# Substitutions in a minibinder against Pseudogymnoascus mitochondrial 54S ribosomal protein L4

Target sequence: MLPKQLQSRSSAIARDLQGSMSSIRKMPPPIPKLKFPPAGMSKRNIPGIDILQIMWSPEHIVPINSKTQLTNPAHPRHEITKRKWEARTDPLWWNCLTSKQVSARSVVRSWVNIRARLAIVNALKRKGYDTNGYRIDGNCDEAPKPNLVGSLHFITRPEILRAKWPEMEEQADKIIAEVERLQTKKAKPKGKKRTIE

Starting binder, the first template: SDEEMIRLQAEAMGFEDAEEPAEEFRQMRQNNELMVEFISNLVQAARYEGASRRRREALKELIRMLIESVEDEETRRDLEYLLRQLQ

Predicted starting complex, target first:
């Protein structure tokens, strides 16, 4: 069990999911949600973006890759995966997948996926966030910007195969700017309204 | 050198025409987590989907050059483990 002081010092309150003690949380609200809302509510069509399909939610949604492990208690990685997501307090959860529709070659899909993730990581850094959505800008002279909170699911589109790197960086910047806009448009729940996810 | 690493990367991926992704590769190398993940994916493809001897040797050499260039000790250990997986 992690020291409670370390967990309590985390200001990423979007966050506090009580660590790895899921069996002690009797009939809690479910941990982070397993499904994005239907595409009509979660899919984001951002002008100028054609390399990625984007789904967004202000809630924390477990990535698709982990769902099988979480829903099957007999899965060899069930307990490890469960502990990972129960312990996670990061404000921004996101993942990126590349399907065989982009390429039949696994090496190409891996490279495309890494390129997309690198573009997103770089865009987050340019906007003053770390990979997990924490604000890392040390500018104390301005009103503090909040962490990015929520979940993003990216699926690469075939257009990414012909996208040049500057284009990918530009599109990634637009994506993060849209996430920032969505944070402002949807005021965060006040104070202690945040419930366990 | 960067040019040699880019050539080895293209060969390890099995590309006949290496596009010039030099900037992306340089930026990926500055992100240890993404770089290790990419190398891990190449190693897994070589092990479970197969790779020509030529591709396998290029991948080994790429990993050796990365081991020499990285500063982070944990990253180096991860790369050394991945190199051993290609035995």
């Amino acid at each position: 069990m992690l020291p409670k002081q370390l967990q309590s010092r985390s200001s990423a309150i979007a966050r506090d999911l009580q660590g790895s003690m899921s069996s002690i949380r009797k009939m809690p609200p479910p941990i982070p949600k397993l499904k994005f809302p239907p595409a009509g509510m979660s899919k984001r069509n951002i002008p100028g973006i054609d390399i990625l399909q984007i789904m967004w939610s202000p809630e924390h949604i477990v990535p698709i890759n982990s769902k099988t492990q979480l829903t099957n208690p007999a899965h060899p990685r069930h307990e490890i995966t469960k502990r990972k997501w129960e312990a996670r307090t990061d404000p921004l959860w996101w993942n990126c997948l590349t399907s065989k529709q982009v390429s039949a070659r696994s090496v190409v899909r891996s490279w495309v996926n890494i390129r997309a993730r690198l573009a997103i990581v770089n865009a987050l850094k340019r906007k003053g966030y770390d990979t997990n959505g924490y604000r890392i800008d040390g500018n104390c002279d301005e009103a503090p910007k909040p962490n990015l909170v929520g979940s993003l699911h990216f699926i690469t589109r075939p257009e990414i195969l012909r996208a040049k790197w500057p284009e990918m960086e530009e599109q990634a910047d637009k994506i993060i700017a849209e996430v920032e806009r969505l944070q402002t448009k949807k005021a965060k729940p006040k104070g202690k309204k945040r419930t366990i996810e | 050198s960067d040019e040699e690493m880019i050539r080895l990367q293209a060969e390890a991926m099995g590309f006949e025409d290496a596009e010039e992704p030099a900037e992306e590769f340089r930026q990926m190398r500055q992100n240890n987590e993404l770089m290790v993940e990419f190398i891990s994916n190449l190693v897994q493809a070589a092990r479970y989907e197969g790779a020509s001897r030529r591709r396998r040797e290029a991948l080994k050499e790429l990993i050796r050059m990365l081991i020499e260039s990285v500063e982070d000790e944990e990253t180096r250990r991860d790369l050394e483990y991945l190199l051993r997986q290609l035995q």

All structures and effects described here were predicted, and none was measured.

## Methionine 28 to phenylalanine and asparagine 41 to isoleucine

Binder Met28, in helix 2, lay against target Trp111 and Ile114, and Asn41, in helix 3, against target Ser110. The substitutions were predicted to strongly disfavor complex formation and were discarded. No reliable pose emerged. A rigid ring may have crowded the site, or isoleucine may have suited the polar serine poorly.

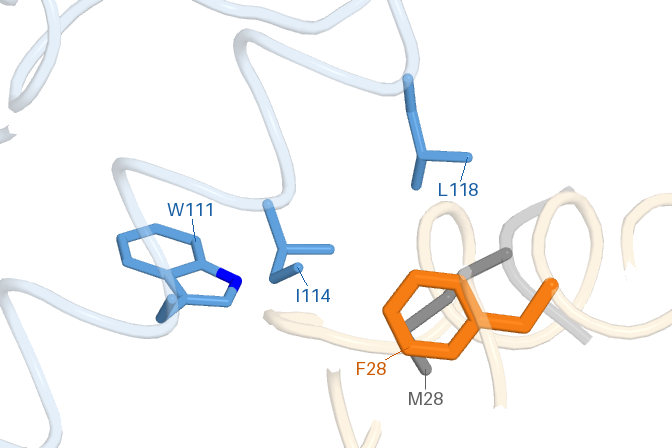
Methionine 28 to phenylalanine near target Trp111, Ile114 and Leu118, with the old side chain gray, the new one orange and target residues blue. Dashes in these pictures mark polar contacts in a single prediction; a bond that most other predictions lack is treated as absent in the text.

## Glutamate 37 to tyrosine and glutamate 49 to threonine

In binder helix 3, Glu37 touched target Ile114 and formed a salt bridge with Arg117, while Glu49 hydrogen-bonded to target Ser106. Predicted binding was much weaker, and the template was kept. The variant could not be placed with confidence. Tyrosine lacked the charge for the bridge, and threonine was perhaps too short to reach Ser106.

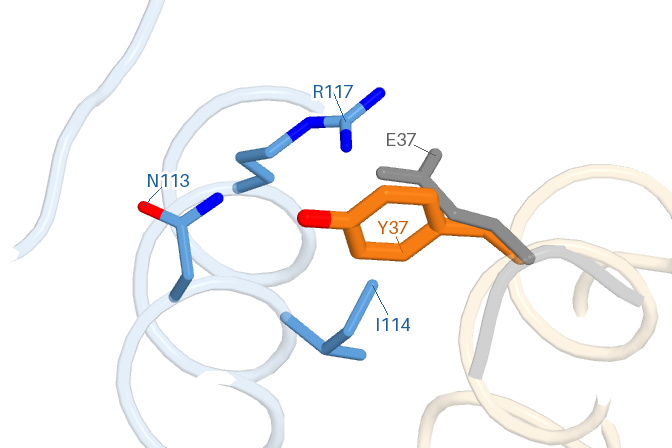
Glutamate 37 to tyrosine, overlaid on the template pose, near target Asn113, Ile114 and Arg117.

## Glutamate 19 to aspartate and glutamate 37 to phenylalanine

Binder Glu19, in helix 2, had no lasting target contact, whereas Glu37 paired with target Arg117. With these substitutions, the association was expected to weaken, and neither was retained. The pose was again uncertain. Both aromatic replacements of Glu37 removed the charge facing Arg117, a plausible shared cause.

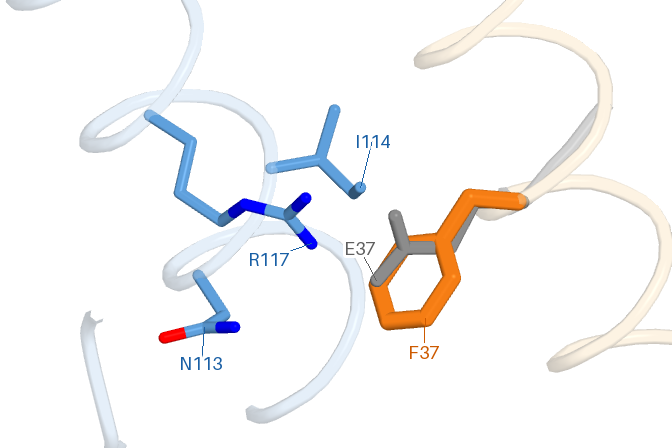
Glutamate 37 to phenylalanine, overlaid on the template pose, near target Asn113, Ile114 and Arg117.

## Proline 21 to histidine and tyrosine 48 to phenylalanine

Binder Pro21, in helix 2, only grazed target Trp111, and Tyr48, in helix 3, made no consistent contact. The variant appeared in the model to bind much more tightly and became the template. His21 rested against target Trp111 and Arg115, while Phe48 stayed off the interface. The added ring contact and removal of a helix-straining proline may have helped, although neither substitution was tested alone.

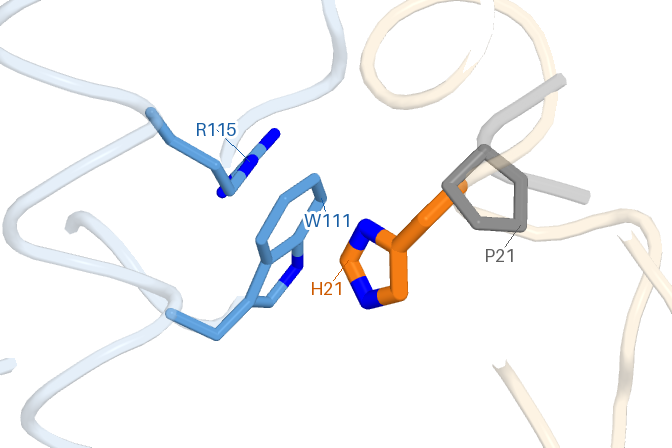
Proline 21 to histidine near target Trp111 and Arg115, with the old binder overlaid on the new pose.

## Isoleucine 6 to threonine and tyrosine 81 to phenylalanine

Neither binder Ile6, in helix 1, nor Tyr81, in helix 5, steadily engaged the target. The substitutions were predicted to strongly favor complex formation, and both entered the template. The new residues also formed no stable contacts, but the pose shifted. Binder Glu20 gained a salt bridge to target Lys164, Glu24 gained a hydrogen bond to Trp111, and His21 left Arg115. Any benefit was presumably indirect, by a route the contacts did not reveal.

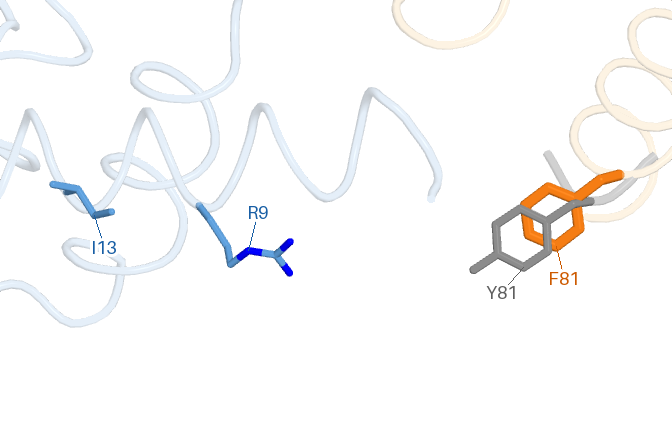
Tyrosine 81 to phenylalanine, shown with target Arg9 and Ile13.

## Glutamate 23 to lysine and glutamate 37 to aspartate

Binder Glu23, in helix 2, leaned on target Trp165, and Glu37 contacted Ile114 and Arg117. Computed binding was weaker, so the template stood. Lys23 still touched Trp165, and Asp37 kept the salt bridge but lost Ile114, suggesting that length mattered alongside charge. Hydrogen bonds from binder Glu24 to target Trp111 and from binder Gln27 to target Trp165 also disappeared.

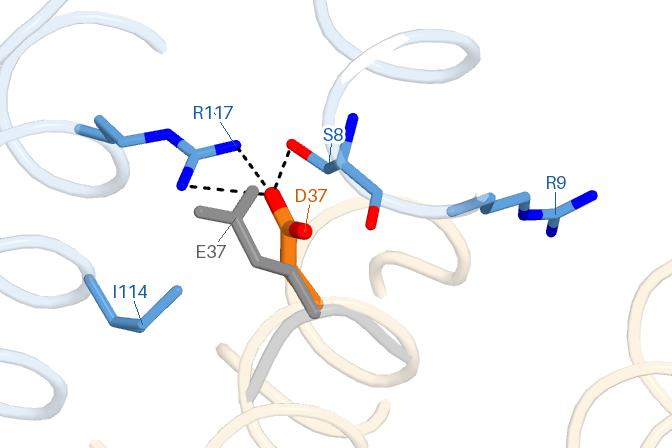
Glutamate 37 to aspartate near target Ile114 and Arg117, with the old binder overlaid on the new pose.

## Glutamate 24 to serine and leucine 34 to asparagine

Binder Glu24, in helix 2, contacted target Trp111, Arg115 and Trp165, hydrogen-bonding to the first and forming a salt bridge with the second. Leu34, in helix 3, lay against target Arg117 and Leu118. The association was expected to weaken sharply, and the variant was dropped. Ser24 hydrogen-bonded to Arg115 but reached neither tryptophan, and Asn34 touched only Ile114. Lost charge and nonpolar packing probably outweighed the new contacts.

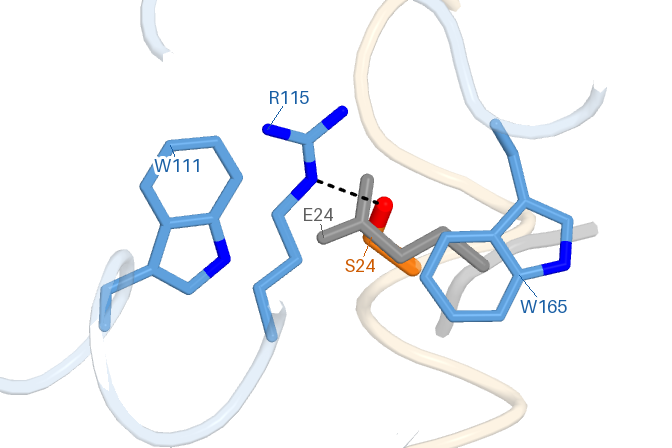
Glutamate 24 to serine near target Trp111, Arg115 and Trp165.

## Phenylalanine 15 to glutamate and glutamate 49 to serine

Binder Phe15, in a loop, rested on target Trp111, and Glu49 hydrogen-bonded to target Ser106. The modelled variant bound far less tightly and was not kept. Neither new residue held a contact, and binder Met13 lost target Val107. Glutamate was probably a poor partner for the tryptophan ring, and serine too short for Ser106.

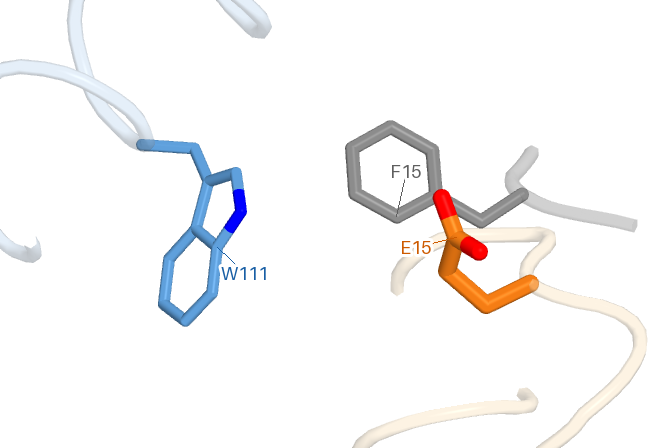
Phenylalanine 15 to glutamate beside target Trp111.

## Histidine 21 to asparagine and phenylalanine 38 to histidine

Binder His21 touched target Trp111, and Phe38, in helix 3, spanned Trp111 and Ile114. The substitutions were predicted to disfavor complex formation and were set aside. Asn21 kept its contact and added a hydrogen bond to Trp111, but His38 lost Ile114, and the bridge from binder Glu20 to target Lys164 broke. A smaller, polar ring may have covered this hydrophobic patch less well.

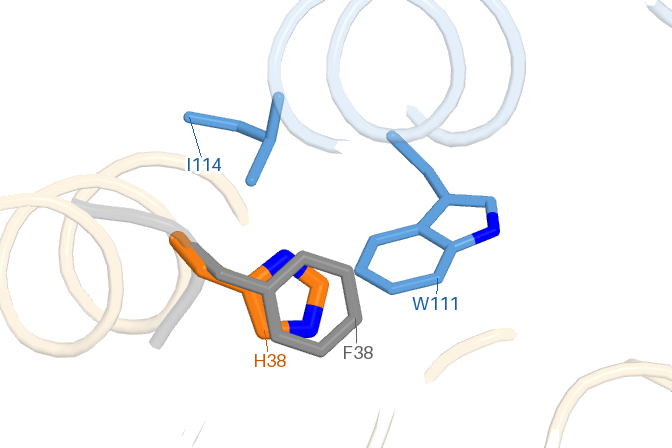
Phenylalanine 38 to histidine near target Trp111 and Ile114.

## Phenylalanine 25 to tyrosine and leucine 34 to aspartate

Binder Phe25, in helix 2, brushed target Trp111, and Leu34 contacted Arg117 and Leu118. Predicted binding was much weaker, and the template remained. No dependable pose was found. Despite the nearby arginine, placing a carboxylate against Leu118 may have been costly.

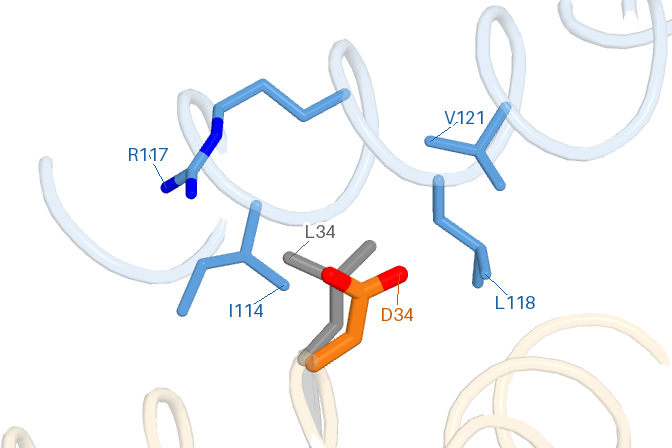
Leucine 34 to aspartate, overlaid on the template pose, near target Ile114, Arg117, Leu118 and Val121.

## Phenylalanine 38 to leucine and glutamate 49 to glutamine

Binder Phe38 covered target Trp111 and Ile114, and Glu49 bonded to Ser106. The association was expected to weaken greatly, and neither substitution was adopted. Leu38 retained only Ile114, whereas Gln49 preserved the hydrogen bond. The lost aromatic contact was a likely cause, though the missing charge at position 49 could also have mattered.

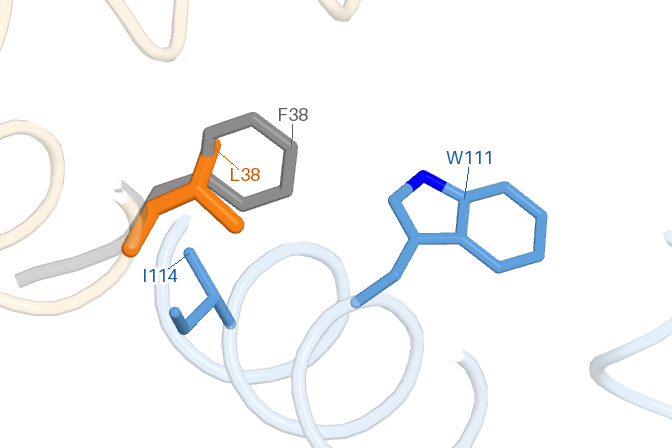
Phenylalanine 38 to leucine, from the Gln49 variant, near target Trp111 and Ile114.

## Phenylalanine 38 to leucine and glutamate 49 to isoleucine

The same binder residues, contacting target Trp111, Ile114 and Ser106, were replaced. This variant appeared in the model to bind far less tightly and was discarded. Leu38 again missed Trp111, and Ile49 scarcely reached Ser106. Similar results with and without the Ser106 bond pointed toward the shared leucine, without isolating it.

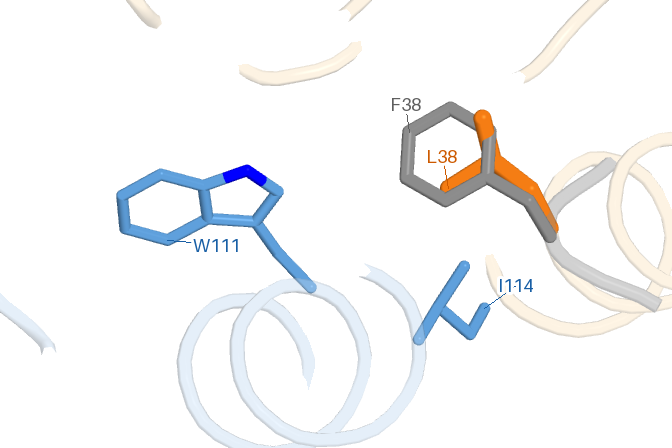
Phenylalanine 38 to leucine, from the Ile49 variant, near target Trp111 and Ile114.

## Glutamate 23 to arginine and leucine 34 to methionine

Binder Glu23 lay on target Trp165, and Leu34 on Arg117 and Leu118. The substitutions were predicted to strongly disfavor complex formation and were not retained. Met34 kept both contacts and added Ile114, but Arg23 only skimmed Trp165, and binder Glu24 and Gln27 lost their hydrogen bonds to the tryptophans. Positive charge may have been unwelcome on this basic target surface.

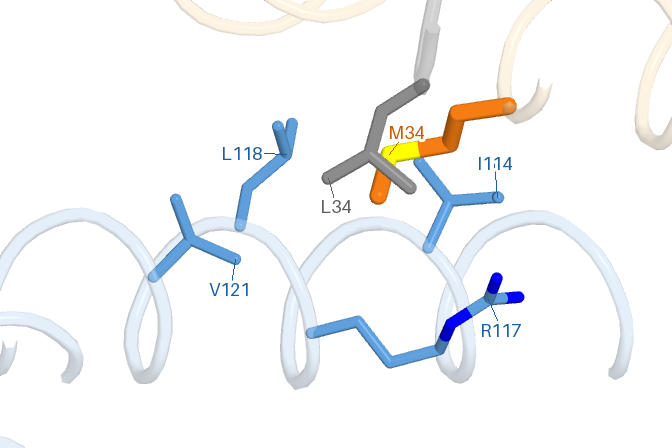
Leucine 34 to methionine near target Ile114, Arg117, Leu118 and Val121.

## Glutamate 23 to lysine and glutamate 24 to glutamine

Both binder glutamates touched target Trp165, and Glu24 also bonded to Trp111 and Arg115. Computed binding was far weaker, leaving the template unchanged. The pose moved, and both Lys23 and binder Gln27 lost Trp165. Gln24 touched target Trp111, Leu118 and Trp165 but formed neither former bond. Removing two adjacent negative charges probably loosened helix 2 from the target.

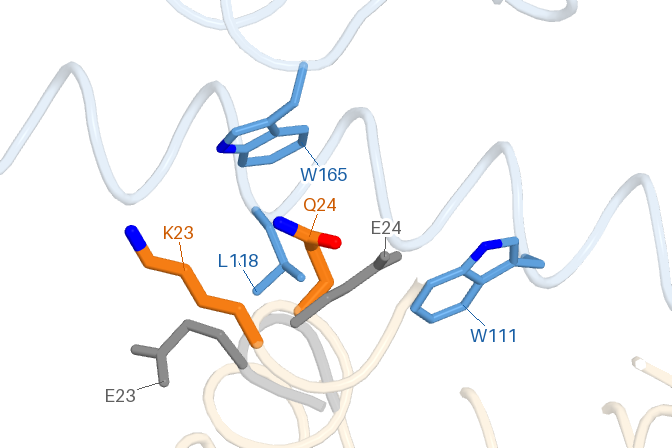
Glutamate 23 to lysine and glutamate 24 to glutamine near target Trp111, Leu118 and Trp165, with the old binder overlaid on the new pose.

## Glutamate 24 to glutamine and leucine 42 to valine

Binder Glu24 linked target Trp111, Arg115 and Trp165, while Leu42, in helix 3, met target Val107. The association was expected to weaken markedly, and the variant was dropped. Gln24 touched both tryptophans but lost the hydrogen bond and salt bridge, and the shorter Val42 hardly reached Val107. As in the other Glu24 variants, the missing carboxylate plausibly contributed.

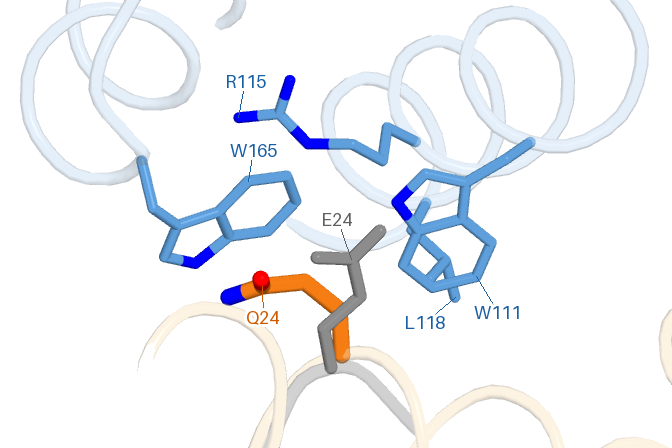
Glutamate 24 to glutamine near target Trp111, Arg115, Leu118 and Trp165, with the old binder overlaid on the new pose.

## Glutamate 23 to lysine and asparagine 41 to glutamine

Binder Glu23 contacted target Trp165, and Asn41 contacted Ser110. The modelled variant bound much less tightly and was not kept. Gln41 added a hydrogen bond to Ser110, but Lys23 disengaged, and binder His21 lost Trp111. The charge reversal was again suspect, although it was never examined alone.

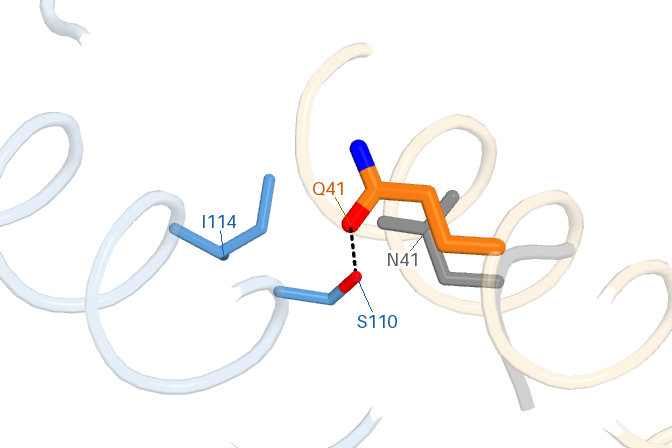
Asparagine 41 to glutamine near target Ser110 and Ile114.

## Phenylalanine 15 to tyrosine and phenylalanine 25 to isoleucine

Binder Phe15 rested on target Trp111, which Phe25 only brushed. The substitutions were predicted to strongly disfavor complex formation and were discarded. Both new residues contacted Trp111, and Tyr15 also reached target Val108, so the local contacts did not explain the result. Binder Glu24 and Gln27 did lose their hydrogen bonds to the tryptophans, which may have mattered more.

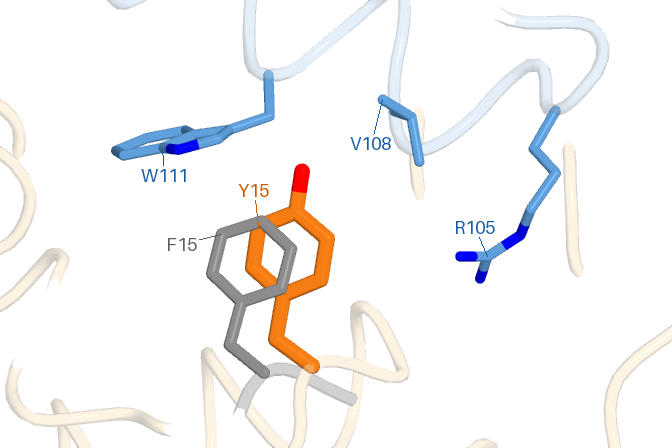
Phenylalanine 15 to tyrosine near target Arg105, Val108 and Trp111.

## Final design and target preferences

The best design combined isoleucine 6 to threonine, proline 21 to histidine, tyrosine 48 to phenylalanine and tyrosine 81 to phenylalanine. It had a confidently modelled interface and was predicted to bind far better than the starting binder.

Final sequence: SDEEMTRLQAEAMGFEDAEEHAEEFRQMRQNNELMVEFISNLVQAARFEGASRRRREALKELIRMLIESVEDEETRRDLEFLLRQLQ

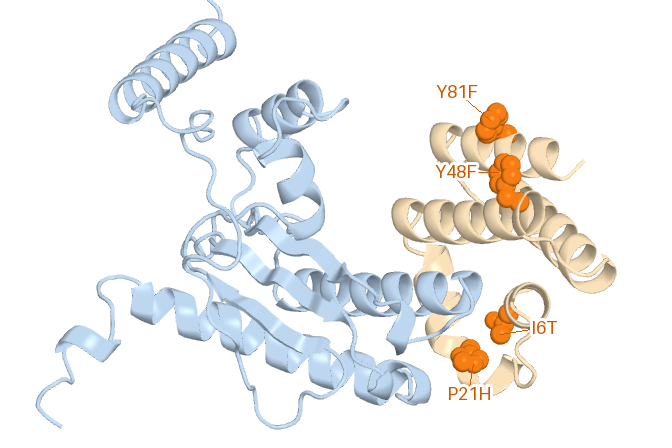
The final complex, with the target pale blue, the binder pale orange and side chains differing from the start as orange spheres.

The predictions favored a hydrophobic core bordered by acidic residues, although paired substitutions left individual contributions uncertain. Binder Met13, Phe15, His21 and Phe38 surrounded target Trp111, with Met28 and Phe38 on Ile114, Leu34 on Leu118 and Leu42 on Val107. Around this core, binder glutamates 20, 24 and 37 paired with target Lys164, Arg115 and Arg117, respectively. Binder Glu23 lay on target Trp165, Asn41 met Ser110 and Glu49 bonded to Ser106, while Gln27 hydrogen-bonded to Asn122, Trp165 and Glu169.

The modelled results argued against positive charge at binder position 23, neutral or shorter residues at 24 and 37, polar residues at 34, and replacing Phe38 with leucine or histidine. Added contacts did not ensure stronger predicted binding, and weaker variants often lost the hydrogen bonds from binder Glu24 to target Trp111 and from binder Gln27 to target Trp165.